A lone tryptophan, held in a strand near the end of the chain, is the most distinctive residue of this binding site. It belongs to CB1 cannabinoid receptor-interacting protein 1, the target here, a small protein that binds the tail of the CB1 receptor. Around it the site offers greasy patches, acidic side chains and exposed strand backbone.

Target sequence: MGDIPGLVKISVSLKIQPNDGAVYFKVDGQRFGQNRTIKLLTGAKYKIEVSLRPGTVQATTMGIGGVNVPLEETSRDAQVASYTGIYDTEGVPHTKSGERQPIQVNMEFNDIGVFETVWQVKFYNYHKRDHCQWGNSFGSIEYECKPNETRSLMWINKETFH

The binder is a nanobody, a single antibody domain that reaches its target mainly through three loops, CDR1, CDR2 and CDR3. Residues are counted straight along each chain, not by an antibody scheme.

Starting binder sequence: QVQLVESGGGLVQAGGSLRLSCAASGFTFSEYMMWWYRQAPGKEREWVAAISRTGDNTWYADSVKGRFTISRDNAKNTVYLQMNSLKPEDTAVYYCNVRIFSPDRGAEQYWGQGTQVTVSA

The predicted pose of the binder on its target:
């Protein structure tokens, strides 16, 4: 396959607007294979930054929990391509105490296929915003992916919170 | 027109196994993730597992990780849930689910009628 890379790295960051505030996650105390729960506010805007390696990878749009997040390219060189978008959680209901919601996250890439994953999320009302900041902050989530031969989905080798 | 039909439930002793199936029609099955949920009496529906459109990636709730395996056969428009090492806590009606994205209306969820799983001590 001439121009299809053997490995694609995807880095996604979220920052709450307008002040580029940090986003937090909680580890639920599970043993090996612990799940992380991303903590988000309802009725908020999150700046999404996506970095793709190698720089030949092209994204067009992103979906988060059924919300379309158009991506705008901000830079590109041979090693990395960068994009930005806005994830608006207006109208997303808050998550009940003790629960969390698995949400679908996807990105479409020109000529390579579709990236899909599931984030565990807890949505907080604004007046509980202090609870939304309990846990560990993170700068990005990194995915290491292999395109499949049908260009319909990328195999995820590794997920890392940084 | 979207239709999801679960089958394979039943009564099983703790430690046993069951395999659930969900037959799908009315949409292009291979273009969508598939999901399993369950609902015990008097409780809210809870997520169990999800599988990517090609089957290459899977996700599980903590309570079932290591015991349950989700899989799919796109040629048969069917998603499966293999349940091993069953516990009484797994007793529930099991539902398959699909989320179909519409640019105008966002994601709409469709559910089957469910299949009962009962795990006896």
């Amino acid at each position: 396959m001439g121009d299809i890379p053997g490995l694609v790295k995807i880095s996604v960051s979220l920052k709450i607007q307008p002040n580029d505030g940090a986003v937090y996650f909680k580890v639920d105390g599970q043993r090996f294979g612990q799940n992380r729960t991303i903590k988000l506010l309802t009725g908020a805007k999150y700046k999404i930054e996506v970095s793709l390696r190698p720089g030949t990878v092209q994204a067009t749009t992103m979906g988060i929990g059924g919300v379309n997040v158009p991506l705008e390219e901000t830079s590109r060189d041979a090693q990395v391509a960068s994009y930005t978008g806005i994830y608006d959680t207006e109208g997303v209901p808050h998550t009940k105490s003790g629960e969390r919601q698995p949400i679908q996250v996807n990105m479409e890439f020109n000529d390579i296929g579709v990236f899909e994953t599931v984030w565990q999320v807890k949505f907080y009302n604004y007046h509980k915003r202090d609870h939304c900041q309990w846990g560990n902050s993170f700068g990005s989530i990194e995915y290491e992916c292999k395109p499949n031969e049908t260009r319909s989905l990328m195999w995820i080798n590794k997920e890392t919170f940084h | 027109q979207v239709q999801l039909v679960e089958s394979g439930g039943g009564l099983v002793q703790a430690g046993g196994s069951l395999r659930l199936s969900c037959a799908a029609s009315g949409f292009t099955f291979s273009e969508y993730m598939m999901w399993w949920y369950r609902q015990a009496p008097g409780k809210e529906r809870e997520w169990v597992a999800a599988i990517s459109r090609t089957g290459d990636n899977t996700w599980y709730a903590d309570s079932v990780k290591g015991r349950f395996t989700i899989s799919r056969d796109n040629a048969k428009n069917t998603v499966y849930l293999q349940m091993n090492s069953l516990k009484p806590e797994d007793t529930a009606v099991y539902y398959c689910n699909v989320r179909i994205f519409s640019p105008d209306r966002g994601a709409e969820q469709y559910w089957g009628q469910g299949t009962q799983v009962t795990v006896s001590a």

Nothing here was measured at the bench: the structures are computed, and each effect is called from how well a structure prediction model rates the interface.

The tryptophan is target W155. In the starting design, binder D56 rests on it, S52 and T54 lie on target L153, and W35 covers P102, Q104 and V118. Each candidate below changes the best design so far.

Problem: State whether S52E/T54Y/G106I is favourable or unfavourable for binding.

Solution: Unfavourable, and by a wide margin, in the model's prediction. The starting design stays the best so far. In it, S52 and T54 of CDR2 both touch target L153, while G106 of CDR3 only grazes G66. With the replacements, no trustworthy placement emerges, so the new contacts can't be read. All three side chains are bulkier than the originals and may crowd the site, but the blame can't be divided among them.

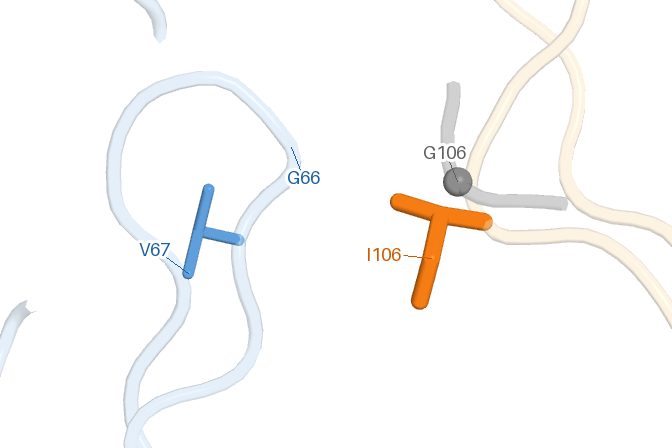
G106I in the binder, laid onto the earlier design's pose, near target G66 and V67, with the old side chain gray, the new one orange and the target's residues blue. Each close-up shows one of several predicted models, with close polar atoms joined by dashes; a bond that most other predictions lack is treated as absent in the text.

Problem: After N57G, how well does this binder bind?

Solution: Probably much less well than before, so N57 is kept. This CDR2 side chain hydrogen-bonds to the backbone of target M154 and I156 and also lies against I156. Glycine has no side chain to do either, which probably explains the predicted loss. Binder W35 also loses its contact with target V118.

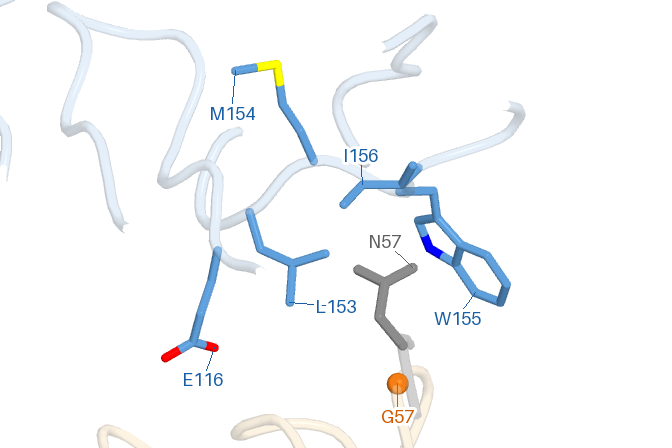
N57G in the binder, beside target E116, L153, M154, W155 and I156.

Problem: Will W35Y let the binder engage the target more strongly?

Solution: No, far less strongly, by the prediction. The starting design remains the one to beat. W35, in CDR1, lies across target P102, Q104 and V118. Tyrosine is still aromatic but smaller, and may cover this patch less fully. The model finds no dependable pose for the candidate, so its actual contacts stay unknown.

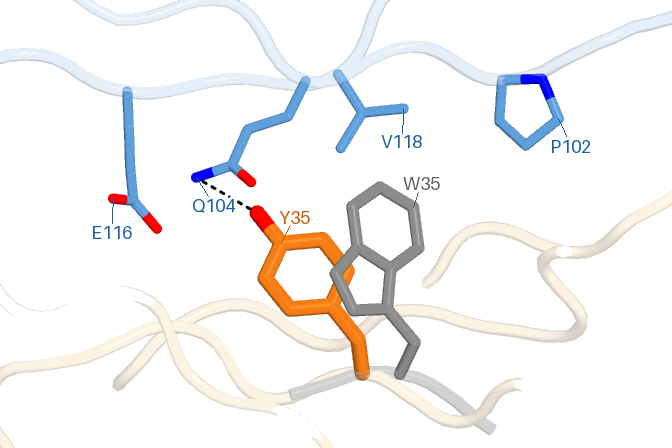
W35Y in the binder, facing target P102, Q104, E116 and V118.

Problem: How would binding to the target shift if the binder took on W35L?

Solution: It would likely weaken, and severely; W35 stays. The same contacts with target P102, Q104 and V118 are at stake. Leucine is greasy, but it is smaller than tryptophan and has no ring, so it probably covers less of the patch. Again the predicted placement is too uncertain to show what replaces the old contacts.

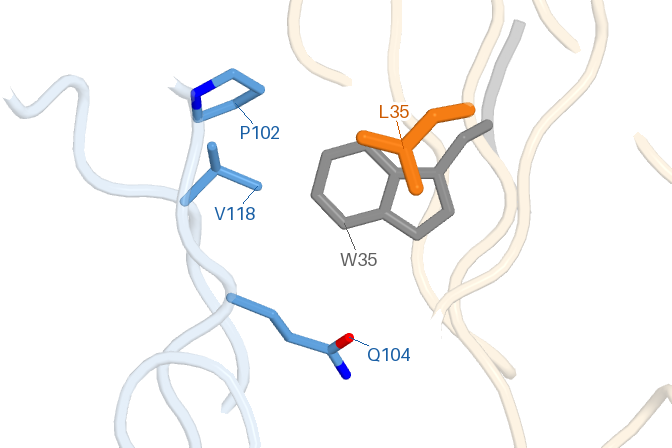
W35L in the binder, with target P102, Q104 and V118.

Problem: I wonder if you could help me understand the effect of M33K/W35V/T54Q on how well the binder recognises the target.

Solution: Recognition suffers badly, according to the model, and the starting design is retained. M33 lies on target Q104 and E116, W35 on P102, Q104 and V118, and T54 on L153. None of these contacts can be traced with confidence afterwards. Valine is far smaller than tryptophan, which may contribute, but three replacements arrive together and their shares can't be separated.

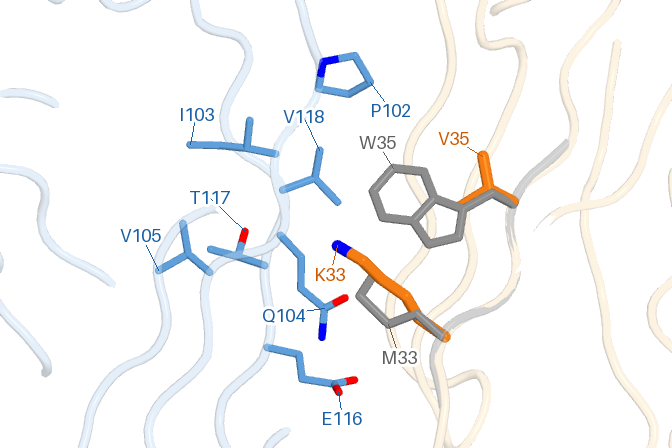
M33K and W35V in the binder, laid onto the earlier design's pose, near target P102, I103, Q104, V105, E116, T117 and V118.

Problem: Describe the change in predicted affinity resulting from W35L/D56L/G106A.

Solution: Predicted affinity falls steeply, and none of the replacements is carried forward. This time the pose can be read. L35 keeps only a marginal touch on target Q104, and L56 leaves W155 for M154, while A106 still just grazes G66. S52 and T54 lose L153, and N57 loses its hydrogen bond to the backbone of I156. Binder D62 gains contact with F32, and R99 gains a hydrogen bond to the backbone of G65. The smaller side chain at 35 may be part of the cause, though the group can't be untangled.

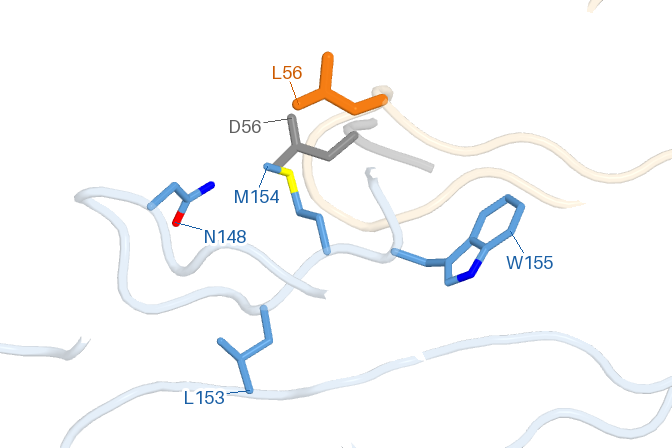
D56L in the binder, near target N148, L153, M154 and W155.

Problem: State whether M33D/W59N/F101V is favourable or unfavourable for binding.

Solution: Strongly unfavourable, the model predicts, so the starting design holds its place. M33 touches target Q104 and E116, W59 in CDR2 covers E116, T117 and V118, and F101 in CDR3 lies on G66. No reliable arrangement survives the replacements. Asparagine is smaller than tryptophan and lacks its aromatic surface, a plausible part of the loss, but the other two changes may matter as much.

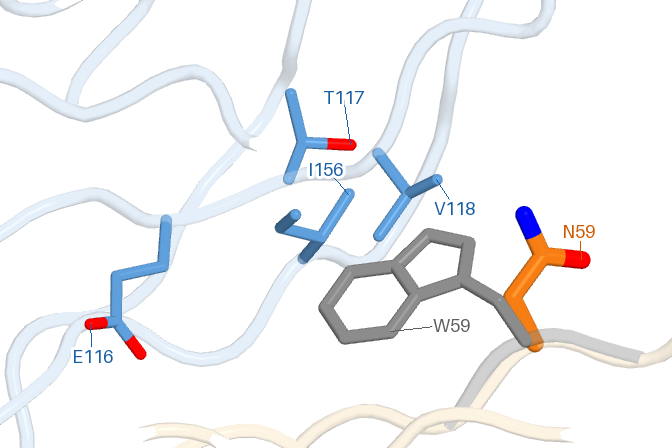
W59N in the binder, laid onto the earlier design's pose, near target E116, T117, V118 and I156.

Problem: After N57S/W59F, how well does this binder bind?

Solution: Probably far less well than before, and both original residues stay. N57 hydrogen-bonds to the backbone of target M154 and I156; W59 lies along E116, T117 and V118. Both new side chains are similar in kind but smaller, so each may reach less of the target. The model can't settle the pose, and the two effects remain mixed.

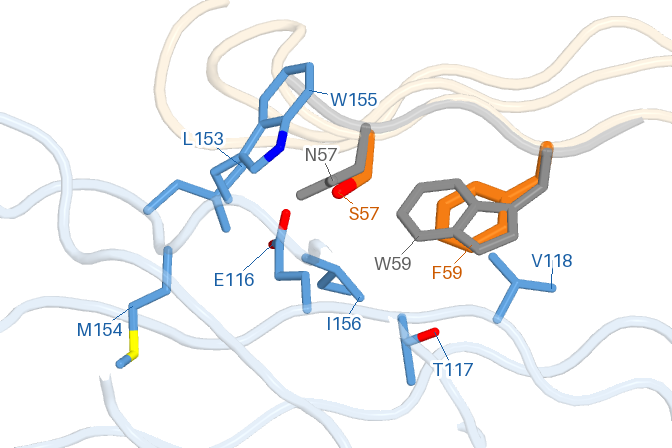
N57S and W59F in the binder, laid onto the earlier design's pose, near target E116, T117, V118, L153, M154, W155 and I156.

Problem: Will R53S/D56W/R99H let the binder engage the target more strongly?

Solution: Yes, more strongly, by the prediction; all three replacements are carried forward. R53 gives up its salt bridge with target E116, but S53 keeps the backbone hydrogen bond there and adds another hydrogen bond. W56 still rests on W155, now as one aromatic side chain against another, which may suit the spot better than an acid. H99 loses R99's hydrogen bond to the backbone of P102 and only skims Q104. Elsewhere, W35 gains a hydrogen bond to Q104 and A107 pairs with G66, backbone to backbone, while N57 keeps its bond to I156 but not to M154. No single replacement can claim the gain.

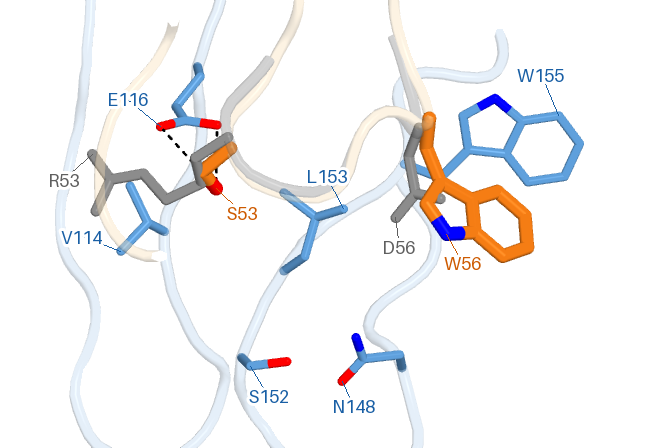
R53S and D56W in the binder, near target V114, E116, N148, S152, L153 and W155.

Problem: How would binding to the target shift if the binder took on M33I/W56D/A107V?

Solution: It would likely weaken a great deal, so the best design so far keeps M33, W56 and A107. These touch target Q104 and E116, W155, and G66 respectively, with A107 also joined to G66 through a backbone hydrogen bond. Putting an acid back at 56 removes the aromatic partner for W155, one possible cause among three. The new pose is too uncertain to decide.

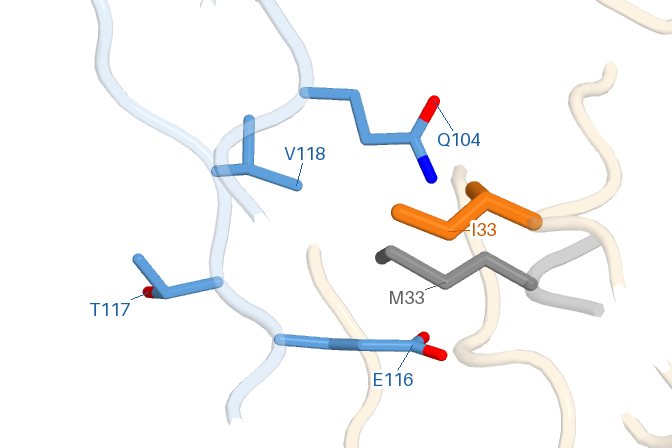
M33I in the binder, near target Q104, E116, T117 and V118.

Problem: I wonder if you could help me understand the effect of S52V/F101Y on how well the binder recognises the target.

Solution: Recognition suffers heavily in the prediction, and neither replacement is kept. In the best design so far, S52 only brushes target E116 and F101 lies on N68. The whole binder shifts in the new pose, leaving V52 and Y101 without lasting contacts. N57 loses its hydrogen bond to the backbone of I156, and A107 its pairing with G66. The contacts show what is lost, but not which replacement sets off the shift.

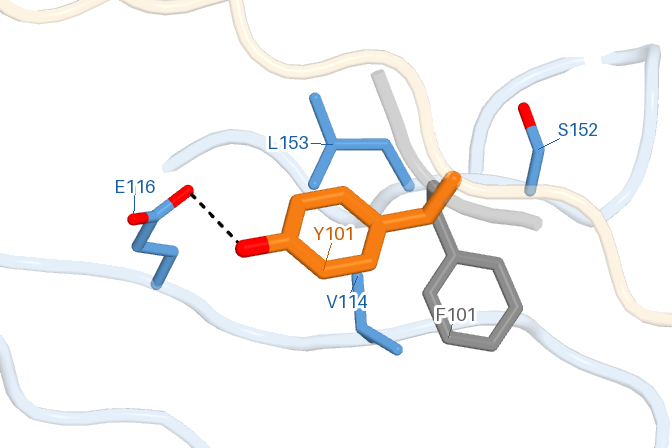
F101Y in the binder, with the old binder laid onto the new pose, near target V114, E116, S152 and L153.

Problem: Describe the change in predicted affinity resulting from A50M.

Solution: Predicted affinity falls sharply, so A50 stays. This small residue at the edge of CDR2 only just meets target V118. Methionine is much longer, and there may be no room for it here. With no dependable pose, that remains an inference from size.

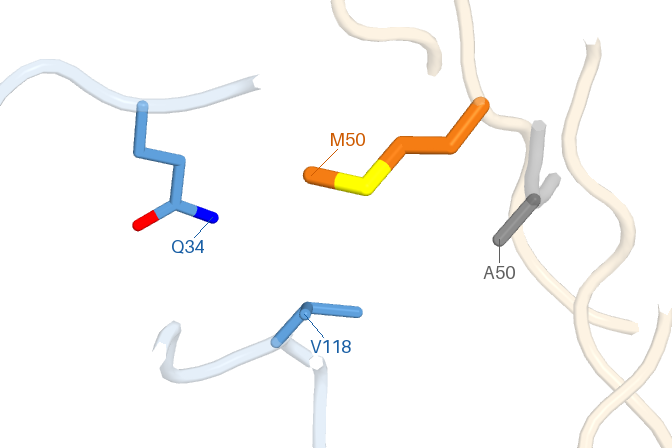
A50M in the binder, near target Q34 and V118.

Problem: State whether S52A is favourable or unfavourable for binding.

Solution: Neither; it looks neutral to the model, and S52 is retained. Serine and alanine both make only slight contact with target E116. The serine's hydroxyl is therefore probably not doing important work, and a small side chain of either kind seems to be tolerated.

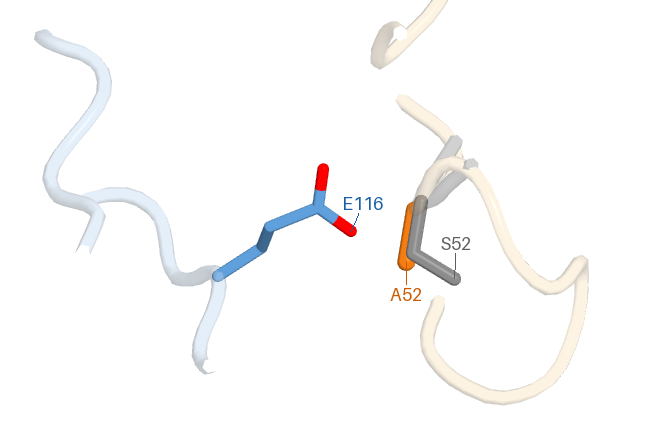
S52A in the binder, beside target E116.

Problem: After E31P/W35M/T54I, how well does this binder bind?

Solution: Probably much less well than before; the best design so far is unchanged. M35 keeps target P102 but loses V118 and both its contact and its hydrogen bond with Q104. I54 still lies on L153, and P31 loses E31's faint touch on E116. Binder D62 loses a salt bridge with R100, and A107 its backbone bond to G66, while M33 gains V118. Methionine is smaller than tryptophan and not aromatic, which may explain the thinner contact at 35, though not necessarily the whole fall.

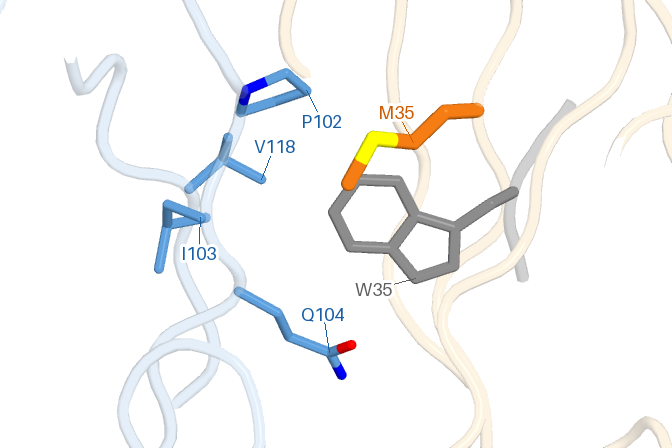
W35M in the binder, near target P102, I103, Q104 and V118.

Problem: Will F101R/D104R let the binder engage the target more strongly?

Solution: Yes, more strongly, the model predicts, and both replacements join the best design so far. F101 lies on target N68; R101 instead forms a salt bridge with E108, a match of opposite charges that probably helps. D104 has no lasting contact, and R104 makes only a light one with N68. Binder S102 gains a backbone hydrogen bond to N68. The pair was not tested apart, so the credit is shared.

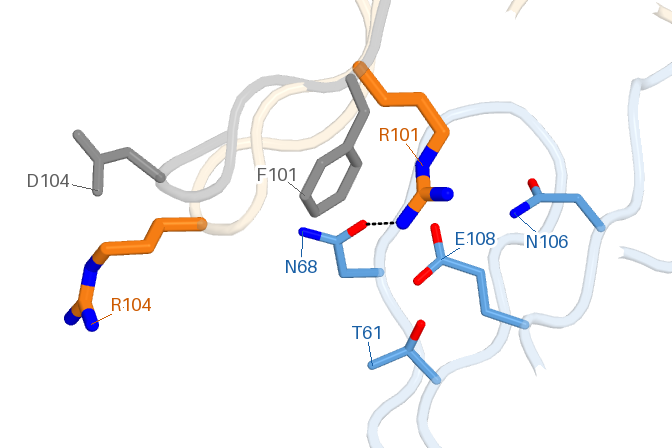
F101R and D104R in the binder, near target T61, N68, N106 and E108.

Problem: How would binding to the target shift if the binder took on S52A/R101S/A107E?

Solution: It would likely weaken, plainly though not drastically, so R101 and A107 stay, as does S52. S101 can't replace the charge pairing with target E108, a likely contributor. E107 hydrogen-bonds through its side chain to the backbone of G66, but the former backbone pairing goes. S102 and P103 also lose their backbone bonds to N68, while D62 gains one to N35. A52 still just brushes E116. The split between the replacements is unresolved.

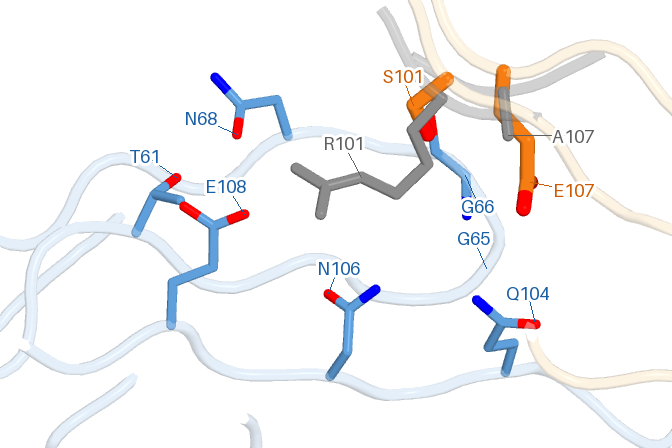
R101S and A107E in the binder, near target T61, G65, G66, N68, Q104, N106 and E108.

Problem: I wonder if you could help me understand the effect of T54S on how well the binder recognises the target.

Solution: Recognition improves in the prediction, and S54 is carried forward. Serine is slightly smaller than threonine but still lies on target L153. The only other change noted is a loss: D62 gives up a hydrogen bond to the backbone of G33. The contacts don't explain the gain.

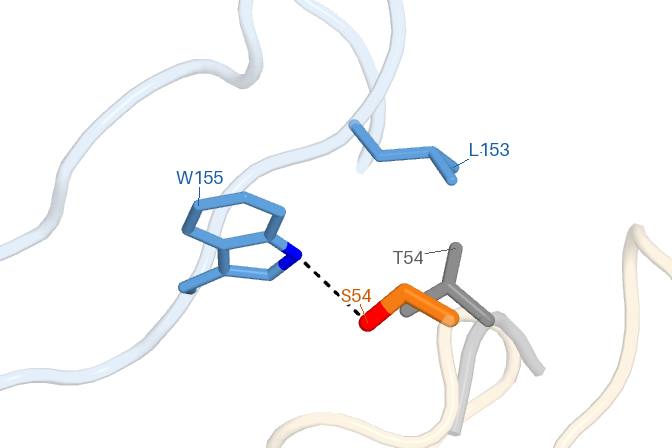
T54S in the binder, near target L153 and W155.

The best design overall is therefore the starting binder with R53S/T54S/D56W/R99H/F101R/D104R, and its predicted binding is far better than at the start.

Final binder sequence: QVQLVESGGGLVQAGGSLRLSCAASGFTFSEYMMWWYRQAPGKEREWVAAISSSGWNTWYADSVKGRFTISRDNAKNTVYLQMNSLKPEDTAVYYCNVHIRSPRRGAEQYWGQGTQVTVSA

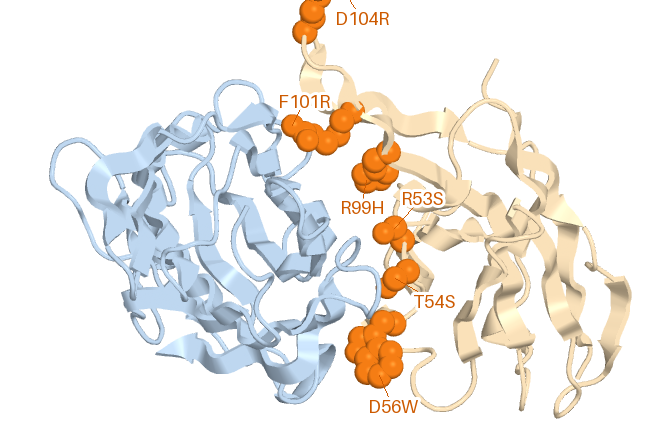
The whole final complex, with the target pale blue, the binder pale orange and the side chains that differ from the start shown as orange spheres.

What does this target want from a binder? The predictions favor a full-sized tryptophan at 35, over target P102, Q104 and V118; tyrosine and leucine each fail there alone. They favor asparagine at 57, hydrogen-bonding to the backbone of I156, since glycine alone is costly. Tryptophan at 59, along T117 and V118, also looks worth keeping, though its replacements were tested only in company.

Beside W155, an aromatic residue at 56 looks promising, and near E108 so does a positive charge at 101, but both gains came in groups. Position 54, over L153, favors a small serine. Position 52 accepts serine or alanine, and position 50 should stay small. M33, on Q104 and E116, and A107, paired with G66 through its backbone, are best left alone, with less certainty because their changes always had companions.

The things to avoid, then, are shrinking the tryptophan at 35, stripping the side chain from 57 and forcing bulk into 50. All of this is advice from predictions, and whether any of these designs really binds is still unknown.